The nanobody covered a mostly helical surface of FliS, a flagellar secretion chaperone from Bacillota. This surface consisted of a hydrophobic patch bordered by polar and charged side chains.

Target sequence: MKRGDSMDRYSNGYEVYQENQISTSSRSGLLLMLYDGALKFLRFALTAMEEKKVEEAHGNLVKVQDILNELMATLNFDAGEIAGKLYSLYEYMNQELIDANIQKDSEKVEKVYGMLEELRNAWAKAMDPA

Starting nanobody (VHH): QVQLVESGGGLVQAGGSLRLSCVVSGSTFSTSLIGWYRQAPGKQRELVAAILSSGITLYVDSVKGRFTISKDNAKKTVYLQMNSLKPEDTADYFCNLRPRYGSGVEVWGQGTQVTVSS

Co-folded model of the target and the binder:
């Protein structure tokens, strides 16, 4: 419910960004690889948190933050205001993961996972020409 | 201006190894995302592995555990160590550089051919 409201505010924006920025095969493959990498490290972090492996959870969450920073750095702000909205969404995810790591709050990690999974699936659907 | 030169391709038997090198000339190496792509005859060019400016390495599933991407900042060189090679790895391999900042255009090398015989 709360996640759905947040994603609705950005859904039209990322559709426009997809059409303008993700159509090239070299960029589309990289974008999916970044999302898949982040999702993988989030799963590792969740497992580590469940097993009380604090150092391992920290390391995996930092890897996700590095991927989010890469996603933010690759945004093309000349393509319109939609890049700014995606930037803010990635910033939000980064902050949630920082807080999750400090507070040992796996629910925040699961929330970020769901948001990234939705974005990943949306990009993958848009890139499938068939 | 940024230029990429790949080397290290060749003919190798299945199960063998090769190490590809991508030498980057220019000032954006340490802040760029660098990737290896490959293109088999009749297929689209596909991403194989990437190394982020932070040093994080990522791989497609088909090469995970067999290929290793790494970089040497002093030599401005990115490597792709390819082990346990299969005939389906046969392709032209291309290095790609994406500047992290600004509207910089991605840069491609000319490629190096890898042929894996059965």
């Amino acid at each position: 419910m709360k996640r759905g409201d947040s994603m609705d505010r950005y859904s039209n924006g990322y559709e426009v960004y997809q059409e303008n920025q993700i159509s090239t095969s070299s960029r589309s493959g990289l974008l999916l690889m970044l999302y898949d990498g982040a999702l993988k490290f989030l799963r590792f972090a969740l497992t580590a948190m469940e097993e009380k492996k604090v150092e391992e959870a920290h390391g995996n969450l930092v890897k996700v933050q590095d991927i989010l920073n890469e996603l933010m750095a690759t945004l093309n702000f000349d393509a319109g205001e939609i890049a700014g909205k995606l930037y803010s969404l990635y910033e939000y995810m980064n902050q949630e993961l920082i807080d999750a790591n400090i507070q040992k709050d796996s629910e925040k990690v699961e929330k970020v996972y769901g948001m990234l999974e939705e974005l990943r699936n949306a990009w993958a659907k848009a890139m499938d020409p068939a | 201006q940024v230029q990429l030169v790949e080397s290290g391709g060749g003919l190798v038997q299945a199960g063998g190894s090769l190490r590809l090198s991508c030498v980057v000339s220019g000032s954006t190496f340490s802040t760029s995302l660098i990737g290896w792509y490959r293109q088999a005859p009749g297929k689209q060019r596909e991403l194989v592995a990437a190394i982020l400016s932070s040093g994080i390495t990522l791989y497609v599933d088909s090469v995970k555990g067999r290929f290793t991407i790494s970089k040497d900042n002093a030599k401005k060189t990115v490597y792709l160590q390819m082990n346990s090679l299969k005939p389906e790895d046969t392709a032209d391999y291309f290095c790609n550089l994406r500047p992290r900042y600004g509207s910089g255009v991605e840069v491609w090398g000319q490629g190096t051919q890898v042929t894996v015989s059965s």

Residues are numbered sequentially along each chain, not by an antibody scheme. At the start, binder Leu33 in CDR1, Leu47 in the framework, and Leu52, Ile56 and Leu58 in CDR2 covered target Leu30, Met33, Leu34, Phe41 and Ile67. Target Ser26, Arg27, Asp66 and Glu70 lay around this patch. Every structure and binding outcome below came from computation rather than measurement.

## Variant 1: L33H

Carrying L33H, the modelled complex appeared far less stable than the starting design. Binder Leu33 had rested against target Leu30 and Glu70, whereas the histidine variant could not be placed reliably. A rigid, more polar ring may have been a poor partner for the target leucine. The starting design remained the current lead.

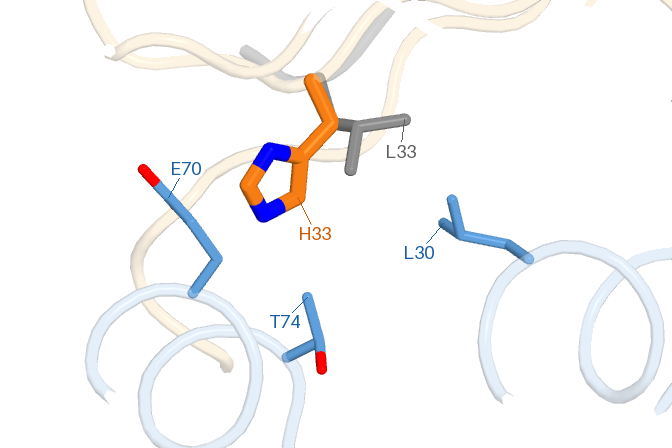
L33H, with the old side chain in gray, the new one in orange, and target Leu30, Glu70 and Thr74 in blue. Here and below, any dashes link polar atoms that lie close in one sampled model; the discussion ignores those that don't recur across predictions.

## Variant 2: L33Q and I56N

The binder with L33Q and I56N was predicted to underperform the current lead badly. Binder Ile56 had lain against target Phe41, Lys63 and Asp66, so both mutations replaced hydrophobic interface residues with amides. No dependable binding mode emerged. Lost hydrophobic contact was a plausible cause, though neither mutation could be blamed alone.

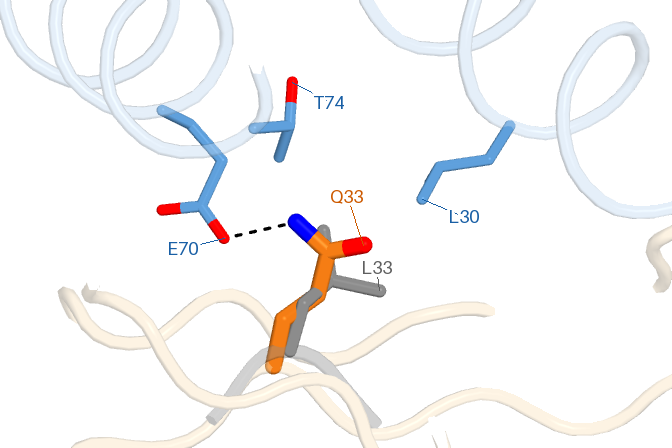
L33Q beside target Leu30, Glu70 and Thr74.

## Variant 3: L52K, I56W and R98E

Checked in silico, L52K with I56W and R98E looked like a major downgrade. Binder Leu52 had contacted target Leu34, Ile67 and Glu70, while binder Arg98 in CDR3 had hydrogen-bonded to target Ser26, close to target Arg27. Both new charges looked complementary on paper, yet the variant's position was uncertain. Burying a lysine or accommodating a bulky tryptophan may have outweighed any attraction.

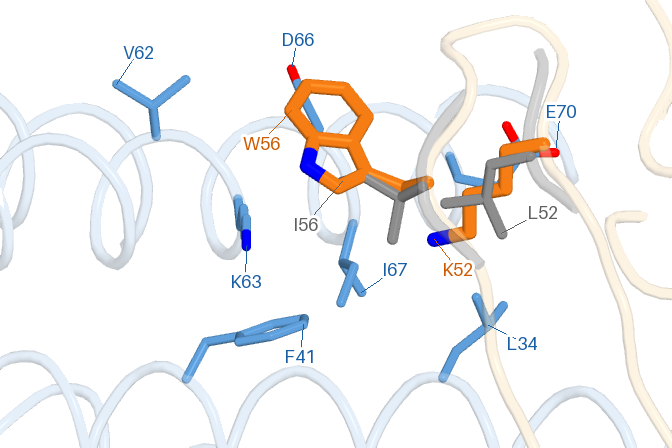
I56W and L52K laid onto the earlier pose, near target Leu34, Phe41, Asp66, Ile67 and Glu70.

## Variant 4: I56V, R98N and G102F

For the variant with I56V, R98N and G102F, predicted binding improved. Binder Val56 kept the isoleucine's partners. Binder Asn98 gave up the bond to target Ser26 but still touched target Leu30, and no longer put a positive charge beside target Arg27.

Binder Gly102 had made no steady contact, whereas Phe102 met target Ile22, Arg27, Leu30 and Thr74, with a backbone hydrogen bond to the last. The backbones of binder Tyr101 and Gly104 also bonded to target Ala73 and Arg27, respectively. Reduced repulsion and a better-seated CDR3 may both have contributed. All three mutations were carried forward.

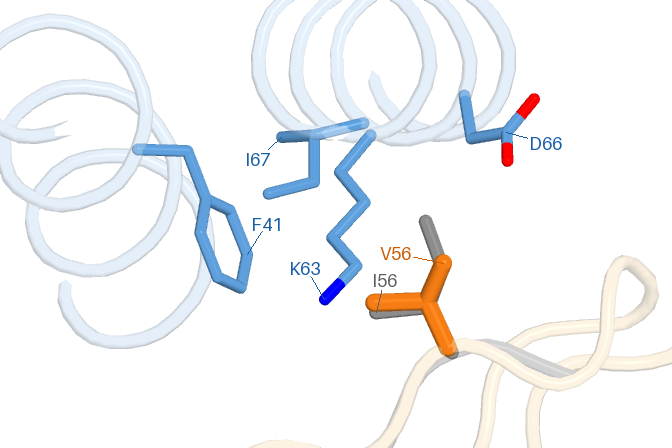
I56V beside target Phe41, Lys63, Asp66 and Ile67.

## Variant 5: S53F and F102L

In the variant with S53F and F102L, the predicted interaction was weakened. Binder position 53 only grazed target Glu70 with either side chain. Binder Leu102, however, lost the phenylalanine's contacts and merely brushed target Asn76. This made F102L the likelier cause, although it was not tested alone.

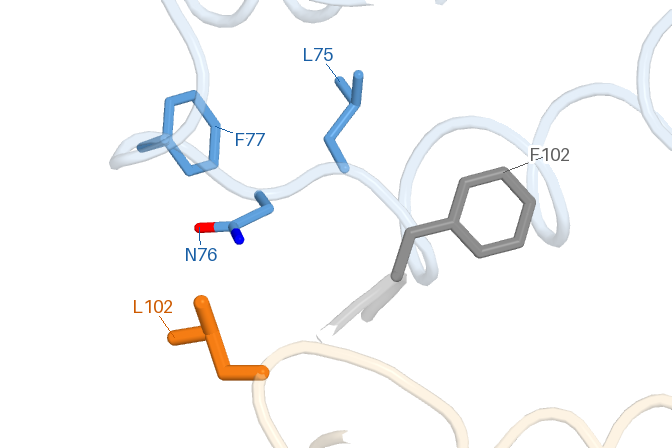
F102L near target Leu75, Asn76 and Phe77, with the old binder laid onto the new pose.

## Variant 6: L58A

On a computational pass, L58A seemed to hurt binding severely. In the current lead, binder Leu58 spanned target Met33, Leu34 and Phe41. Alanine's methyl group was probably too short to cover this hydrophobic patch, and the variant had no reliable placement.

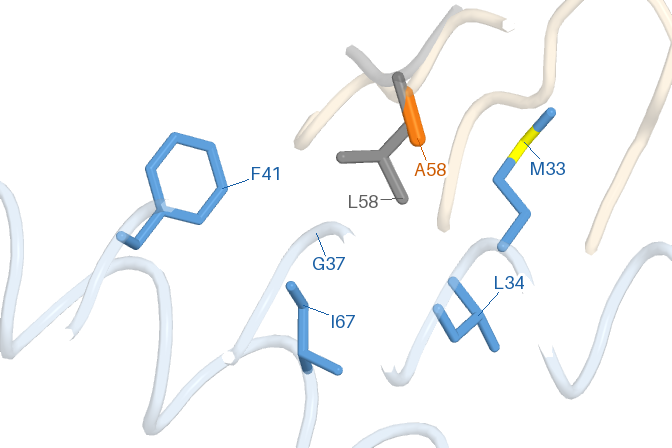
L58A beside target Met33, Leu34, Gly37, Phe41 and Ile67.

## Variant 7: L33F, S53V and G104S

Carrying L33F, S53V and G104S, the modelled complex appeared much less stable than the current lead. Binder Phe33 exchanged contact with target Leu34 for Thr74, and binder Val53 gained packing and a backbone hydrogen bond with target Glu70. Meanwhile, binder Ser104 lost glycine's backbone bond to target Arg27, and binder Tyr101 lost its bond to target Ala73. Glycine permits backbone angles that other residues disfavor, so replacing it may have unsettled CDR3.

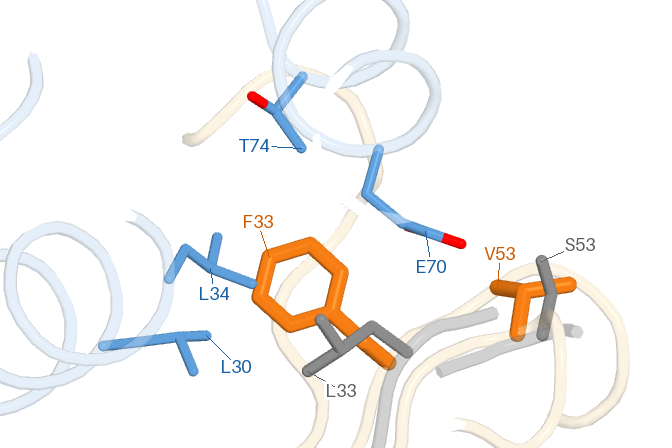
L33F and S53V near target Leu30, Leu34, Glu70 and Thr74.

## Variant 8: L52K, Y101L and F102Q

The binder with L52K, Y101L and F102Q was predicted to fall far short of the current lead. It again put a charge at a position facing target Leu34 and Ile67, and it removed both aromatic rings from the CDR3 segment beside target Ala73 to Leu75. Without a trustworthy structure, the cause remained unresolved.

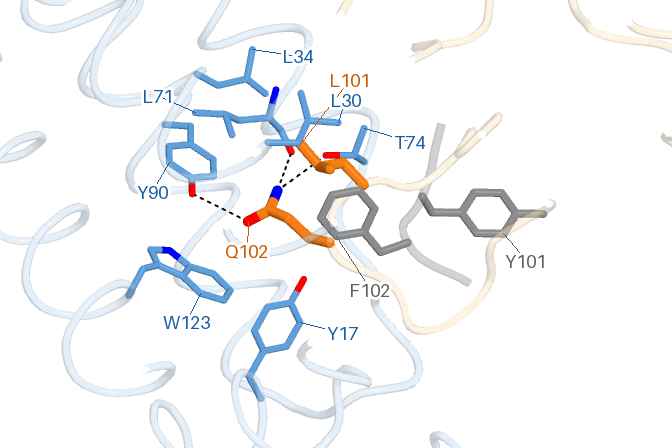
F102Q and Y101L with target residues including Leu30, Leu34, Leu71 and Thr74.

## Variant 9: L52Y

Checked in silico, L52Y looked like an upgrade. Binder Tyr52 kept contact with target Leu34 and Glu70, left Ile67, and reached target Leu30, hydrogen-bonding to its backbone. Binder Ser54 gained bonds to target Glu70, although binder Leu33 lost contact with target Leu30 and Glu70. Tyrosine probably suited the site by pairing a ring for packing with a hydroxyl for the backbone. This variant became the current lead.

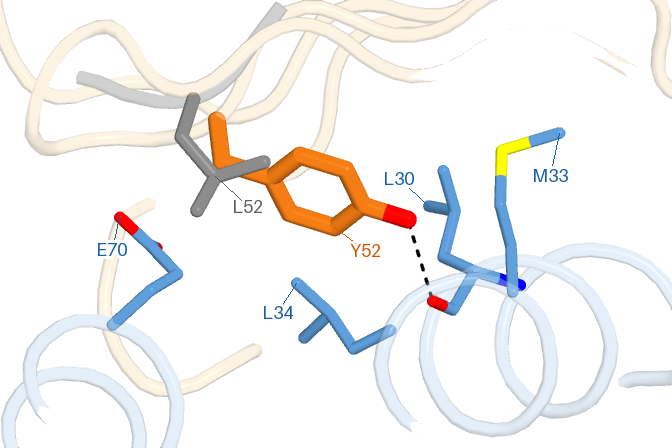
L52Y near target Leu30, Met33, Leu34 and Glu70, with the old binder laid onto the new pose.

## Variant 10: S54N and E106T

For the variant with S54N and E106T, predicted binding deteriorated sharply. Binder Asn54 still engaged target Glu70 and added a bond to the backbone of target Asp66. Binder Glu106 had hydrogen-bonded to target Thr24 and Ser26, but threonine only skimmed target Ser26 and Arg27, and the nanobody shifted. The shorter, neutral side chain may have been unable to hold this polar edge.

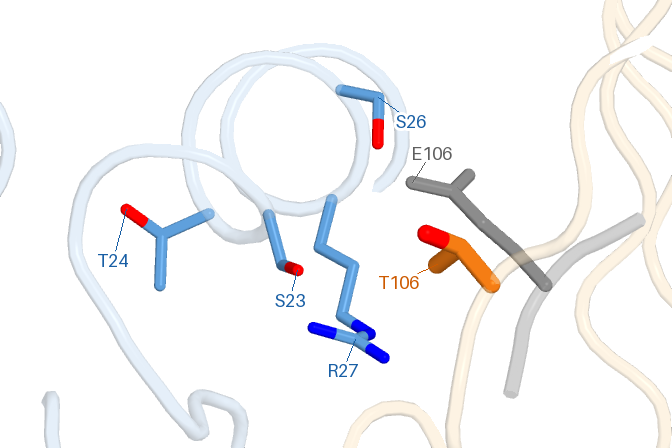
E106T beside target Ser23, Thr24, Ser26 and Arg27.

## Variant 11: S53H and G104P

In the variant with S53H and G104P, the computed interaction was greatly weakened. Binder His53 kept a side-chain bond to target Glu70 but lost serine's backbone bond. Binder Pro104 lost the backbone bond to target Arg27, which bonded to the flanking binder residues instead. Binder Phe102 also left target Leu30, and binder Glu106 lost its bond to target Thr24. Proline's constrained backbone may have distorted the loop.

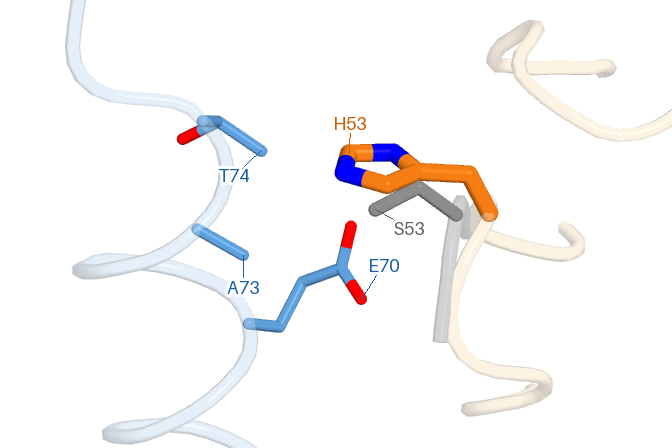
S53H beside target Glu70, Ala73 and Thr74.

## Variant 12: Y52F and V105I

On a computational pass, Y52F with V105I seemed to hurt binding greatly, leaving no dependable pose. Phenylalanine lacked the hydroxyl available to binder Tyr52 for bonding to target Leu30, while binder Val105 had scarcely touched target Arg27. The missing hydroxyl was a natural suspect, but an effect of V105I on CDR3 could not be excluded.

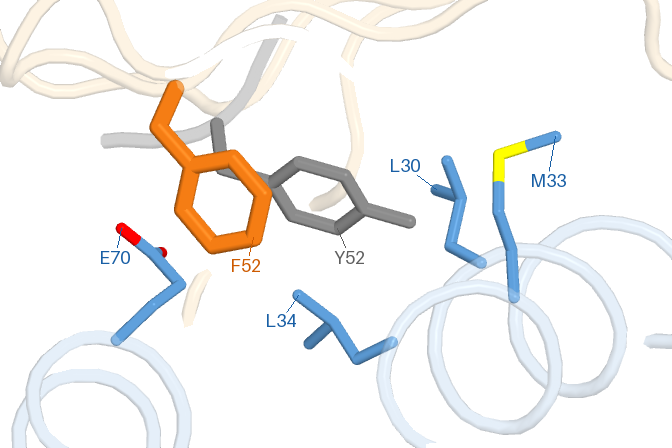
Y52F laid onto the earlier pose, near target Leu30, Met33, Leu34 and Glu70.

## Variant 13: Y52N and Y101F

Carrying Y52N and Y101F, the modelled complex appeared far less stable than the current lead. Binder Phe101 lay along target Ala73, Thr74 and Leu75. Binder Asn52, however, lost target Leu30 and Leu34 and only grazed Asp66 and Glu70, while binder Ser53 and Ser54 lost bonds to target Glu70. A small polar residue at position 52 probably left CDR2 poorly supported.

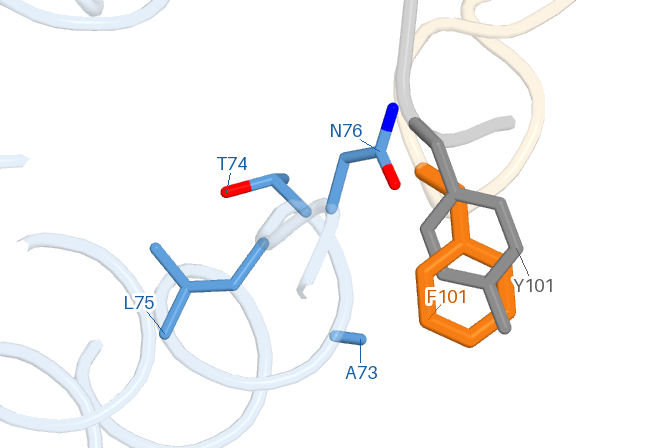
Y101F beside target Ala73, Thr74, Leu75 and Asn76.

## Variant 14: S53R, G55H and L58F

The binder with S53R, G55H and L58F was predicted to underperform the current lead by a wide margin. Binder Ser53 had bonded to target Glu70, binder Gly55 had no steady partner, and binder Leu58 had fitted among target Met33, Leu34, Phe41 and Ile67. Enlarging all three may have crowded CDR2, but no reliable structure was available to show it.

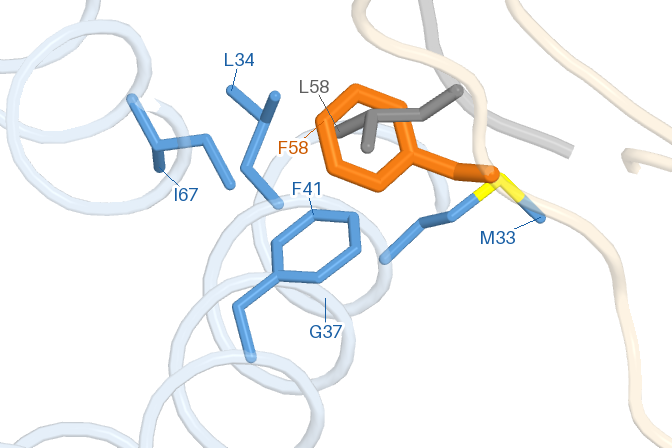
L58F beside target Met33, Leu34, Gly37, Phe41 and Ile67.

## Variant 15: Y52I and Y101G

Checked in silico, Y52I with Y101G looked like an upgrade. Binder Ile52 gave up the bond to target Leu30 and settled against target Asp66, Ile67 and Glu70. Binder Leu33 regained target Leu30, and binder Ser54 switched from target Glu70 to Asp66.

Binder Gly101 lost tyrosine's packing and its backbone bond to target Gln21, but paired with the backbone of target Ala73. Compact hydrophobic packing and a more flexible loop may have improved the fit, though their effects were not separated. This variant became the current lead.

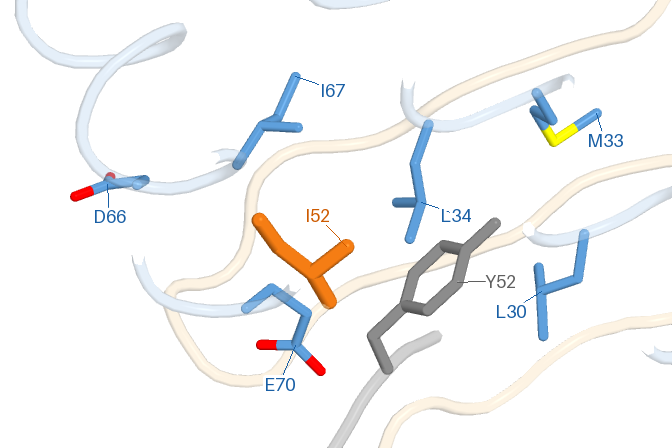
Y52I among target Leu30, Leu34, Asp66, Ile67 and Glu70.

## Variant 16: L33I, I52Y and Y59H

For the variant with L33I, I52Y and Y59H, predicted binding deteriorated. Binder Ile33 still met target Leu30, and binder position 59 still only brushed target Met33. Binder Tyr52 recovered its bond to target Leu30, but binder Ser54 lost target Asp66 and binder Val56 lost target Phe41. The restored bond may not have repaid those neighboring losses, and the current lead was kept.

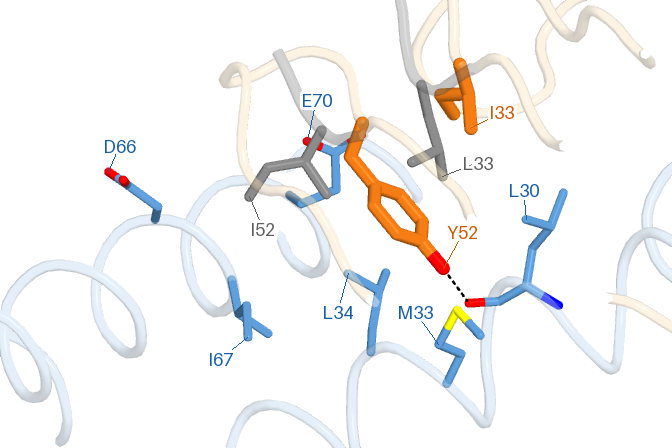
I52Y and L33I near target Leu30, Leu34, Asp66, Ile67 and Glu70.

## The resulting design

Variant 15 was the best overall, with a confidently modelled interface and far better predicted binding than the start. Its net mutations were L52I, I56V, R98N, Y101G and G102F.

Final sequence: QVQLVESGGGLVQAGGSLRLSCVVSGSTFSTSLIGWYRQAPGKQRELVAAIISSGVTLYVDSVKGRFTISKDNAKKTVYLQMNSLKPEDTADYFCNLNPRGFSGVEVWGQGTQVTVSS

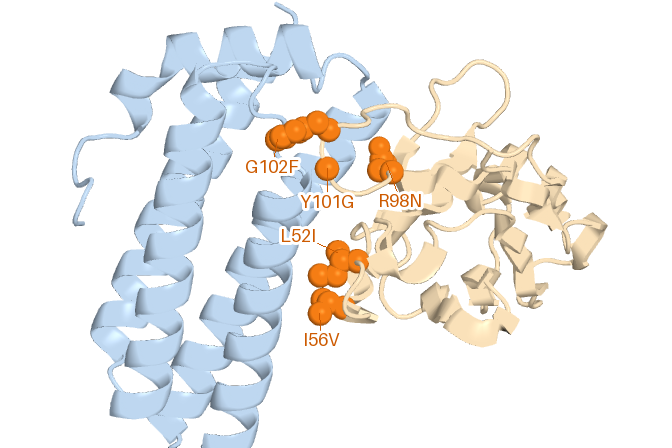
The final complex, with FliS in pale blue, the binder in pale orange, and side chains that differ from the start as orange spheres.

## What FliS wanted from a binder

The predictions favored medium-sized aliphatic side chains over the hydrophobic patch: binder Leu33 and Leu47 on target Leu30, binder Leu58 across target Met33, Leu34 and Phe41, and valine or isoleucine at binder position 56. Binder position 52 accepted leucine, tyrosine or isoleucine, with tyrosine beating leucine directly and isoleucine present in the best combination.

Around the patch, they favored hydrogen bonds: binder Ser53 and Ser54 to target Glu70 and Asp66, neutral binder Asn98 to target Arg27, and binder Glu106 to target Thr24 and Ser26. Binder Gly101 and Gly104 attached CDR3 through their backbones. Binder Phe102 packed extensively in earlier leads but was not among the final contacts, so its lasting role was uncertain.

The predictions argued most directly against histidine at binder position 33 and alanine at 58. On the weaker evidence of combined mutations, they also favored avoiding lysine, asparagine or phenylalanine at binder position 52, a positive charge beside target Arg27, larger residues at binder positions 53 and 104, and a short, neutral replacement for binder Glu106.